The target is a tail assembly chaperone from Bacillaceae, possibly a single domain of it.

Target sequence: MVVINLDRPRILRFGHKALKLMTTLTGKDFNNFEIDNANFEDLEKIMYCGLLYDAKENNETLKLEDMEDLLDEADTYTEIMEKMQLALDAAFGQMAADQKNLQRIVDQKKKK

Starting minibinder sequence: QRHLFLERRRKEFKRFLKRFKRFIKRIKKNSGGGKPSRAELKALFKLFLQLVKAFIKIFKASQ

Modelled complex:
């Protein structure tokens, strides 16, 4: 469980719903890959997706427009990006585990 | 084929993950607290966006 300290400790998690939203918010724009024009909007979009789980668990309505002020509560941008990397690595591991479990289920359905 | 394409994308993600972790460690060592210069911050952000893009490719391929 990855926790980031903002206005309070918040869970940063990329579950299936967060990943689908992240694809929608970043997929079309990321095809151009405009790094030189990066003004942290993409960071805000990615963090928004990762914090929606915590917001829902705490009965909060988190909006994308809130992200600038919310991320200003972090100690450093390095910490933000390090926590995001940890959460993405955790989601990567979970996705690999889920795929292996599905493969075992498929293999177990073989005819006897 | 399909497994090979997905495995290649997973390796790409792992490469970007390793490069990102190394860059953060270097920033923390040089900066004495993890506060990068403006140029370092831009480079770190570029690596991060590459990492996210590589991850999204895996997610899309697994759908």
């Amino acid at each position: 469980m990855v926790v980031i300290n903002l206005d309070r400790p918040r869970i940063l998690r990329f579950g299936h719903k967060a990943l689908k939203l992240m694809t929608t918010l970043t997929g079309k724009d990321f095809n151009n890959f405009e790094i030189d024009n990066a003004n942290f909007e993409d960071l805000e979009k990615i963090m928004y997706c990762g914090l929606l789980y915590d917001a829902k668990e705490n009965n909060e309505t988190l909006k994308l427009e809130d992200m600038e002020d919310l991320l200003d509560e972090a100690d450093t941008y390095t910490e933000i990006m390090e926590k995001m990397q940890l959460a993405l690595d955790a989601a990567f591991g979970q996705m690999a585990a889920d795929q292996k479990n599905l493969q075992r289920i498929v293999d177990q359905k073989k005819k006897k | 084929q399909r497994h090979l394409f997905l495995e290649r994308r997973r390796k790409e993600f792992k490469r970007f993950l390793k490069r990102f972790k190394r860059f953060i460690k270097r920033i923390k060592k040089n900066s004495g607290g993890g506060k990068p210069s403006r140029a370092e911050l831009k480079a770190l952000f570029k690596l991060f966006l590459q990492l996210v893009k590589a991850f999204i490719k895996i997610f899309k391929a697994s759908q």

All structures and binding effects described here are computed, and none is measured.

## Trial 1: K21M

In the binder's first helix, K21 rests against target Q85 and forms a salt bridge with target D89. With methionine in its place, predicted affinity falls, and the starting design is retained. M21 only grazes Q85 and has no charge to offer D89. Binder K14 takes up a salt bridge with that aspartate, but apparently does not make up the loss.

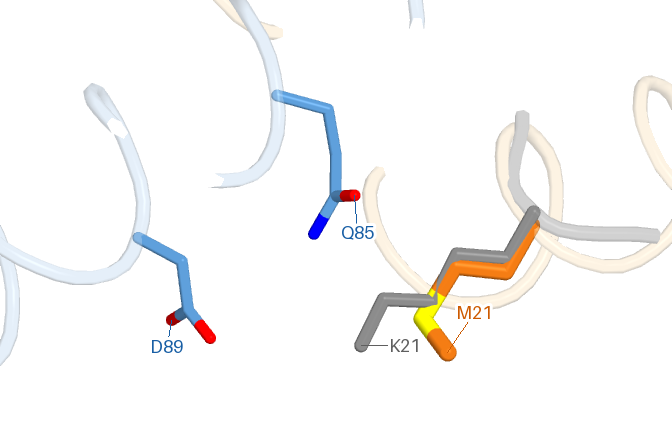
K21M beside target Q85 and D89, with the old side chain gray, the new one orange and target residues blue. In every panel, a dashed line is a polar contact in that particular model; some don't hold up in repeat predictions, and the text doesn't count them.

## Trial 2: K42R+F45I

Both positions lie in the binder's second helix, where K42 has no lasting target contact and F45 meets target F40, L43 and M81. The variant ranks higher, and both substitutions are carried forward. I45 still meets F40 and L43, while R42 brushes target A38. Binder K28 and L49 also gain contacts with target T78 and D42, respectively. A smaller hydrophobic residue may let the helix settle more closely, although neither substitution can be credited alone.

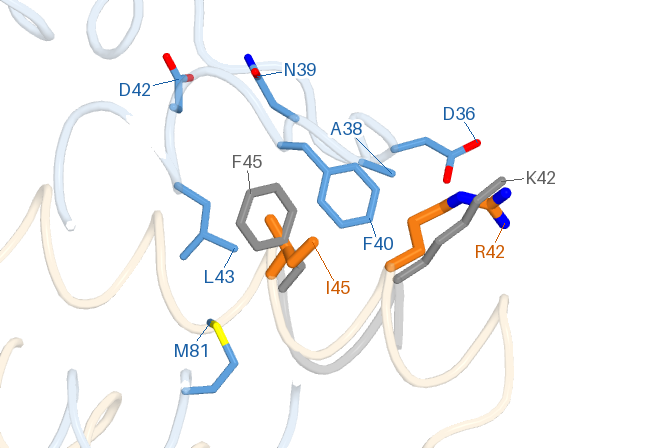
K42R+F45I with target residues including A38, F40, L43 and M81.

## Trial 3: I27V+L51Y

Binder I27, in the first helix, lightly touches target T78, and L51, in the second, lies against target L88. Predicted affinity falls sharply. The variant has no reliably modelled position on the target, so its contacts cannot be read. Tyrosine may be too bulky beside L88, though valine could instead weaken the binder's own fold.

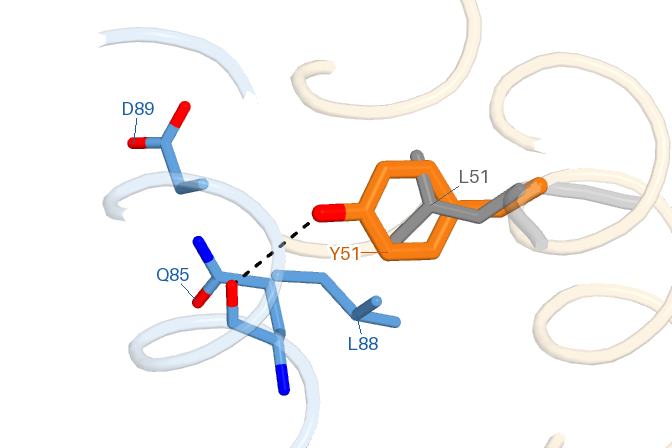
The L51Y substitution near target Q85, L88 and D89.

## Trial 4: F48V+L51F

Binder F48 reaches from the second helix into a hydrophobic patch formed by target L43, I46, M81, M84 and L88, and L51 adjoins L88. This pair ranks far lower, with no trustworthy model of the complex. Valine probably leaves the patch underfilled. A ring at position 51 again accompanies a large drop, but again its effect is not isolated.

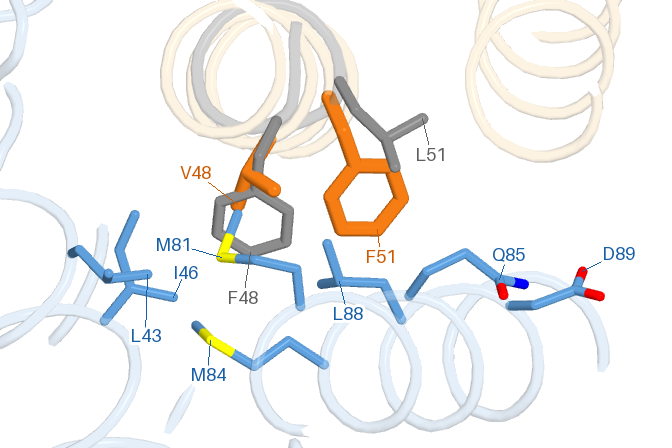
F48V+L51F laid onto the earlier design's pose, with target L43, I46, M81, M84 and L88.

## Trial 5: R10H+F13I

Early in the first helix, binder R10 and F13 both lean on target F92, and R10 also hydrogen-bonds to target Q99. The variant is predicted to bind much worse, and its placement is uncertain. Histidine lacks the reach of arginine and isoleucine the flat face of phenylalanine, so either could loosen the hold around F92.

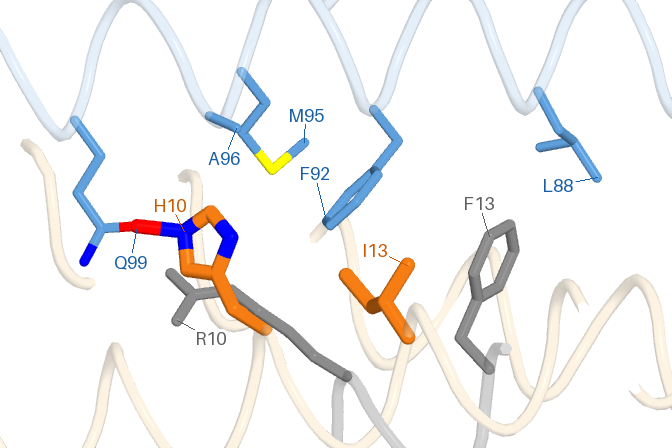
R10H+F13I with target residues including F92 and Q99.

## Trial 6: F20I+F48Y

Binder F20, in the first helix, covers target M81 and Q85, while F48 occupies the neighboring hydrophobic patch. Predicted affinity falls steeply, and no dependable binding arrangement emerges. Tyrosine may bury a hydroxyl group without a partner, and isoleucine may cover M81 poorly. The trial cannot separate these explanations.

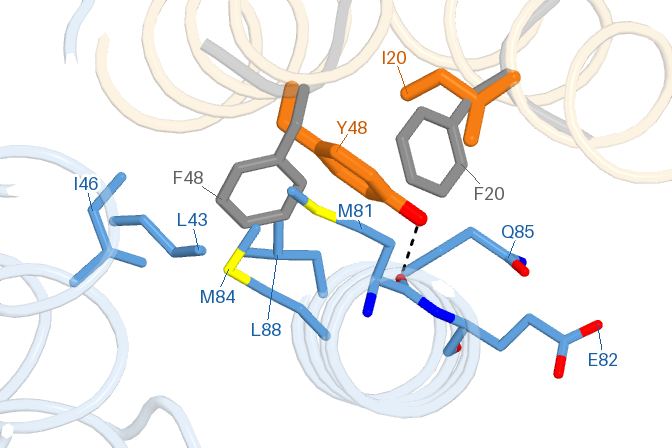
F20I+F48Y with target residues including L43, I46, M81, M84 and Q85.

## Trial 7: K14S

In the first helix, binder K14 lies along target F92. The serine variant ranks lower. S14 scarcely reaches the ring, and distant binder K60 loses its contact with target T23. The lysine probably contributes through its long hydrocarbon stem, and it also favors a helix more than serine does.

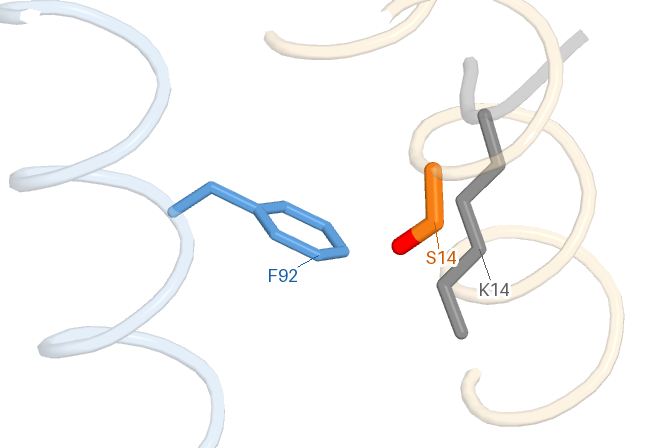
The K14S substitution beside target F92.

## Trial 8: F20W+K60R

Binder F20 sits against target M81 and Q85, and K60, at the end of the second helix, against target T23. The result ranks far lower than the best design so far and cannot be placed on the target with confidence. Since lysine to arginine is a conservative change, tryptophan is the likelier cause. Together with trial 6, this suggests that position 20 needs the particular shape of phenylalanine, though neither trial tests it alone.

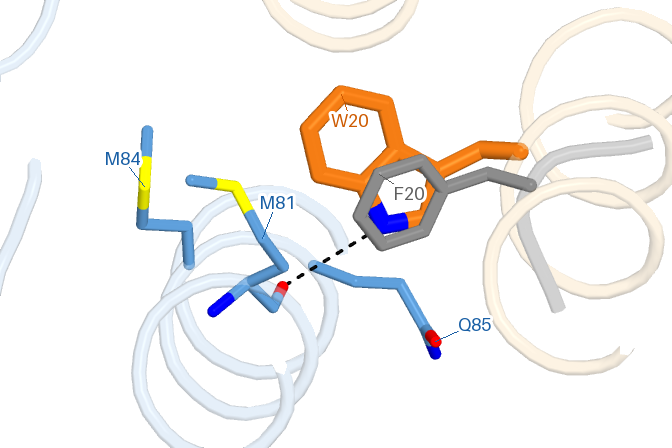
F20W with target M81, M84 and Q85.

## Trial 9: P36E+F55E

P36, in the binder's loop, just touches target T78. F55, in the second helix, is surrounded by target L19, L88, A91, F92 and M95. With glutamate at both positions, the design is predicted to bind far worse, and the modelled complex is unreliable. Burying a charge among nonpolar side chains is probably costly, and removing the proline may also unsettle the loop.

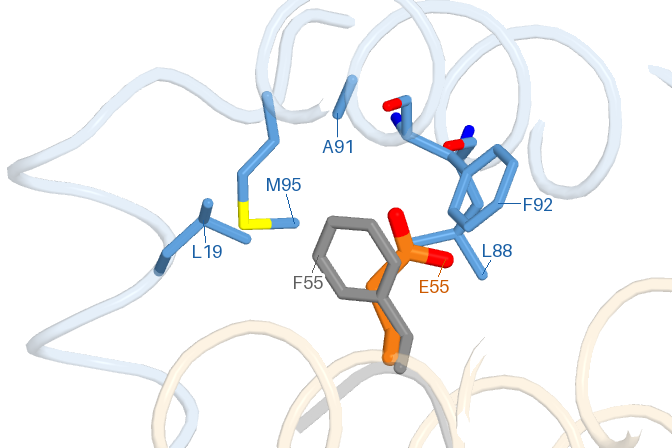
F55E laid onto the earlier design's pose, among target L19, L88, A91, F92 and M95.

## Trial 10: K35E+K53E

Binder K35, in the loop, makes slight contact with target T76, and K53, in the second helix, rests on target F30. Predicted affinity rises, and this variant becomes the best design so far. E35 sits more firmly against T76 and hydrogen-bonds to the backbone of target Y77, while the backbone bond from binder G34 to target T78 disappears. E53 only skims target F30, N31, F33 and I35. The new loop bond, or a reduction in the binder's considerable positive charge, could explain the gain, which belongs to the pair.

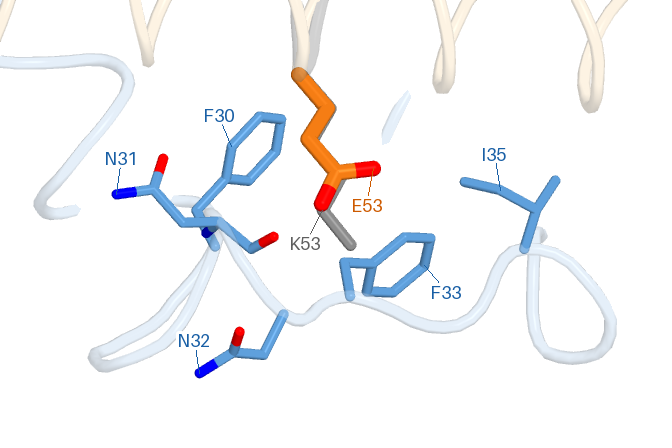
K53E near target F30, N31, N32, F33 and I35.

## Trial 11: R10N+I58H

Binder R10 contacts target F92, and I58, late in the second helix, contacts both F92 and target M95. This combination is predicted to bind worse. N10 and H58 keep the same partners, so the contacts do not explain the decline. One possibility is that polar groups cover this hydrophobic surface less well than isoleucine and the stem of arginine.

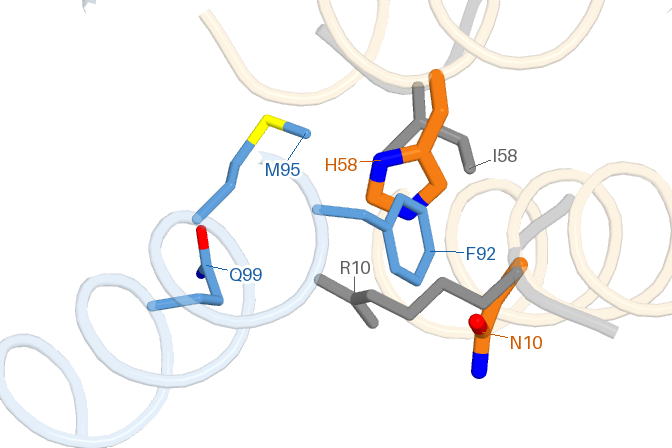
R10N+I58H with target F92, M95 and Q99.

## Trial 12: I27L+Q50E

Binder I27 lies at the fringe of target T78, and Q50, in the second helix, meets target I35. The ranking is essentially unchanged, and neither substitution is kept. L27 remains marginal, E50 makes only faint contact with target F33, and binder F48 regains target L88. Both positions seem peripheral enough to tolerate similar side chains.

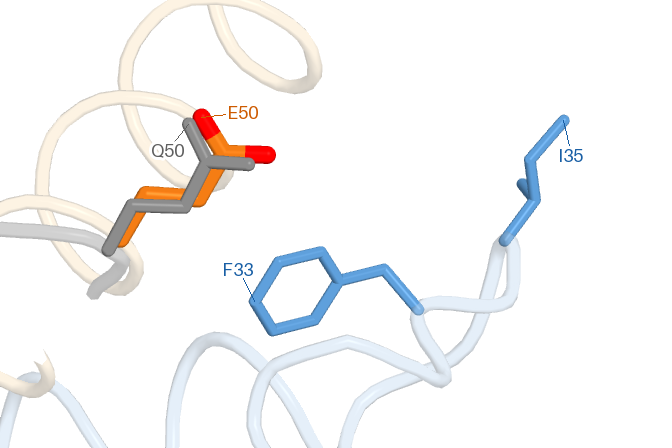
Q50E beside target F33 and I35.

## Trial 13: F48T

In the best design so far, binder F48 spans target L43, I46, M81 and M84. Threonine alone makes predicted affinity fall sharply. T48 retains only M84, and binder I45 also loses target L43. A small, partly polar residue presumably cannot fill this patch. The trial isolates the importance of F48, which may also account for the drops in trials 4 and 6.

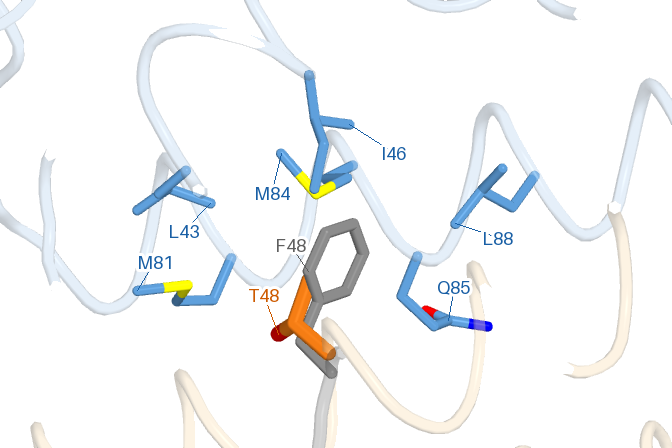
F48T with target residues including L43, I46, M81 and M84.

## Trial 14: G34S+L49M

Binder G34, in the loop, is in glancing contact with target T76 and T78, while L49, in the second helix, meets target F33 and D42. Predicted affinity holds about level, and the variant is set aside. M49 extends to target F30 and I46 as well, but S34 has no persistent partner, binder I45 loses target L43, and binder V52 loses F30. The gains and losses may simply cancel.

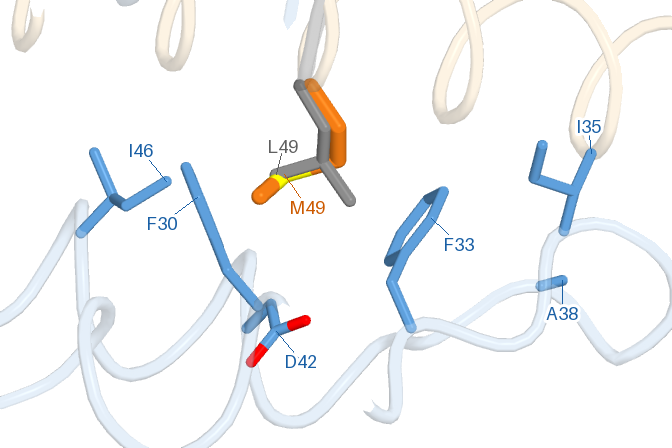
L49M with target residues including F30, F33, D42 and I46.

## Trial 15: F55V

Binder F55 sits among target L19, L88, A91, F92 and M95. With valine, the design is predicted to bind better, and the substitution is carried forward. V55 touches only L88 and M95, yet elsewhere binder F13 gains target D89, P36 gains target Y77, and G34 recovers its backbone bond to target T78. Binder L17 and L51 lose D89 and L88, respectively. The local contacts do not explain the improvement, but a compact residue may let the whole binder seat better. Unlike the glutamate of trial 9, valine also keeps the site nonpolar.

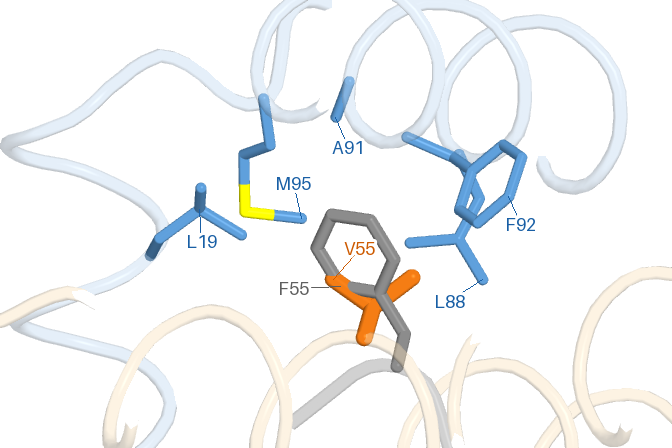
F55V among target L19, L88, A91, F92 and M95.

## Trial 16: I56L

In the second helix, binder I56 contacts target M22, T23 and F30. The leucine variant ranks about the same, so isoleucine stays. L56 keeps M22 and trades its other partners for target L19, while binder K60 loses T23. This surface appears to accept either hydrophobic shape.

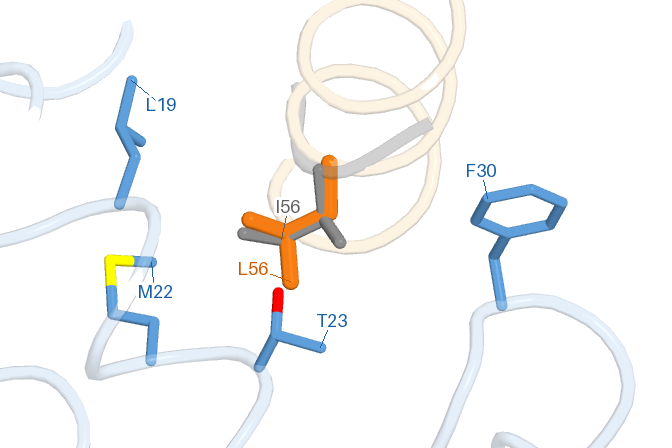
I56L with target L19, M22, T23 and F30.

## What the predictions favor

The best design overall comes from trial 15 and carries K35E+K42R+F45I+K53E+F55V. It ranks far higher than the starting design, and its interface is predicted with confidence.

Final sequence: QRHLFLERRRKEFKRFLKRFKRFIKRIKKNSGGGEPSRAELRALIKLFLQLVEAVIKIFKASQ

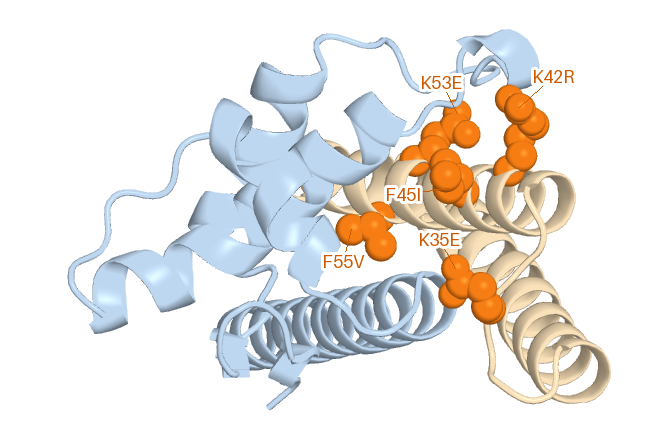
The final complex, with the target pale blue, the binder pale orange and side chains that differ from the start as orange spheres.

The predictions favor a hydrophobic interface with side chains sized to each site. The clearest requirement is phenylalanine at binder position 48, against target L43, I46, M81, M84 and L88. Smaller aliphatic residues suit position 55, beside target L88 and M95, and apparently position 45, beside target F40 and L43. Position 56 accepts isoleucine or leucine. Binder F13, F20 and L51 are worth retaining, although the evidence comes only from paired substitutions, and F59 covers target H16, L19, K20 and M95 but is untested.

Around this core, the predictions favor long side chains at binder positions 14 and perhaps 10, over target F92, and lysine over methionine at 21, near target Q85 and D89. Binder K28 retains a salt bridge to target E82, and glutamates at binder positions 35 and 53 are favored together. The main thing to avoid is a small or polar residue at 48. Less certainly, the predictions also argue against a charge at 55, a polar residue at 58, and added bulk at 20 or 51.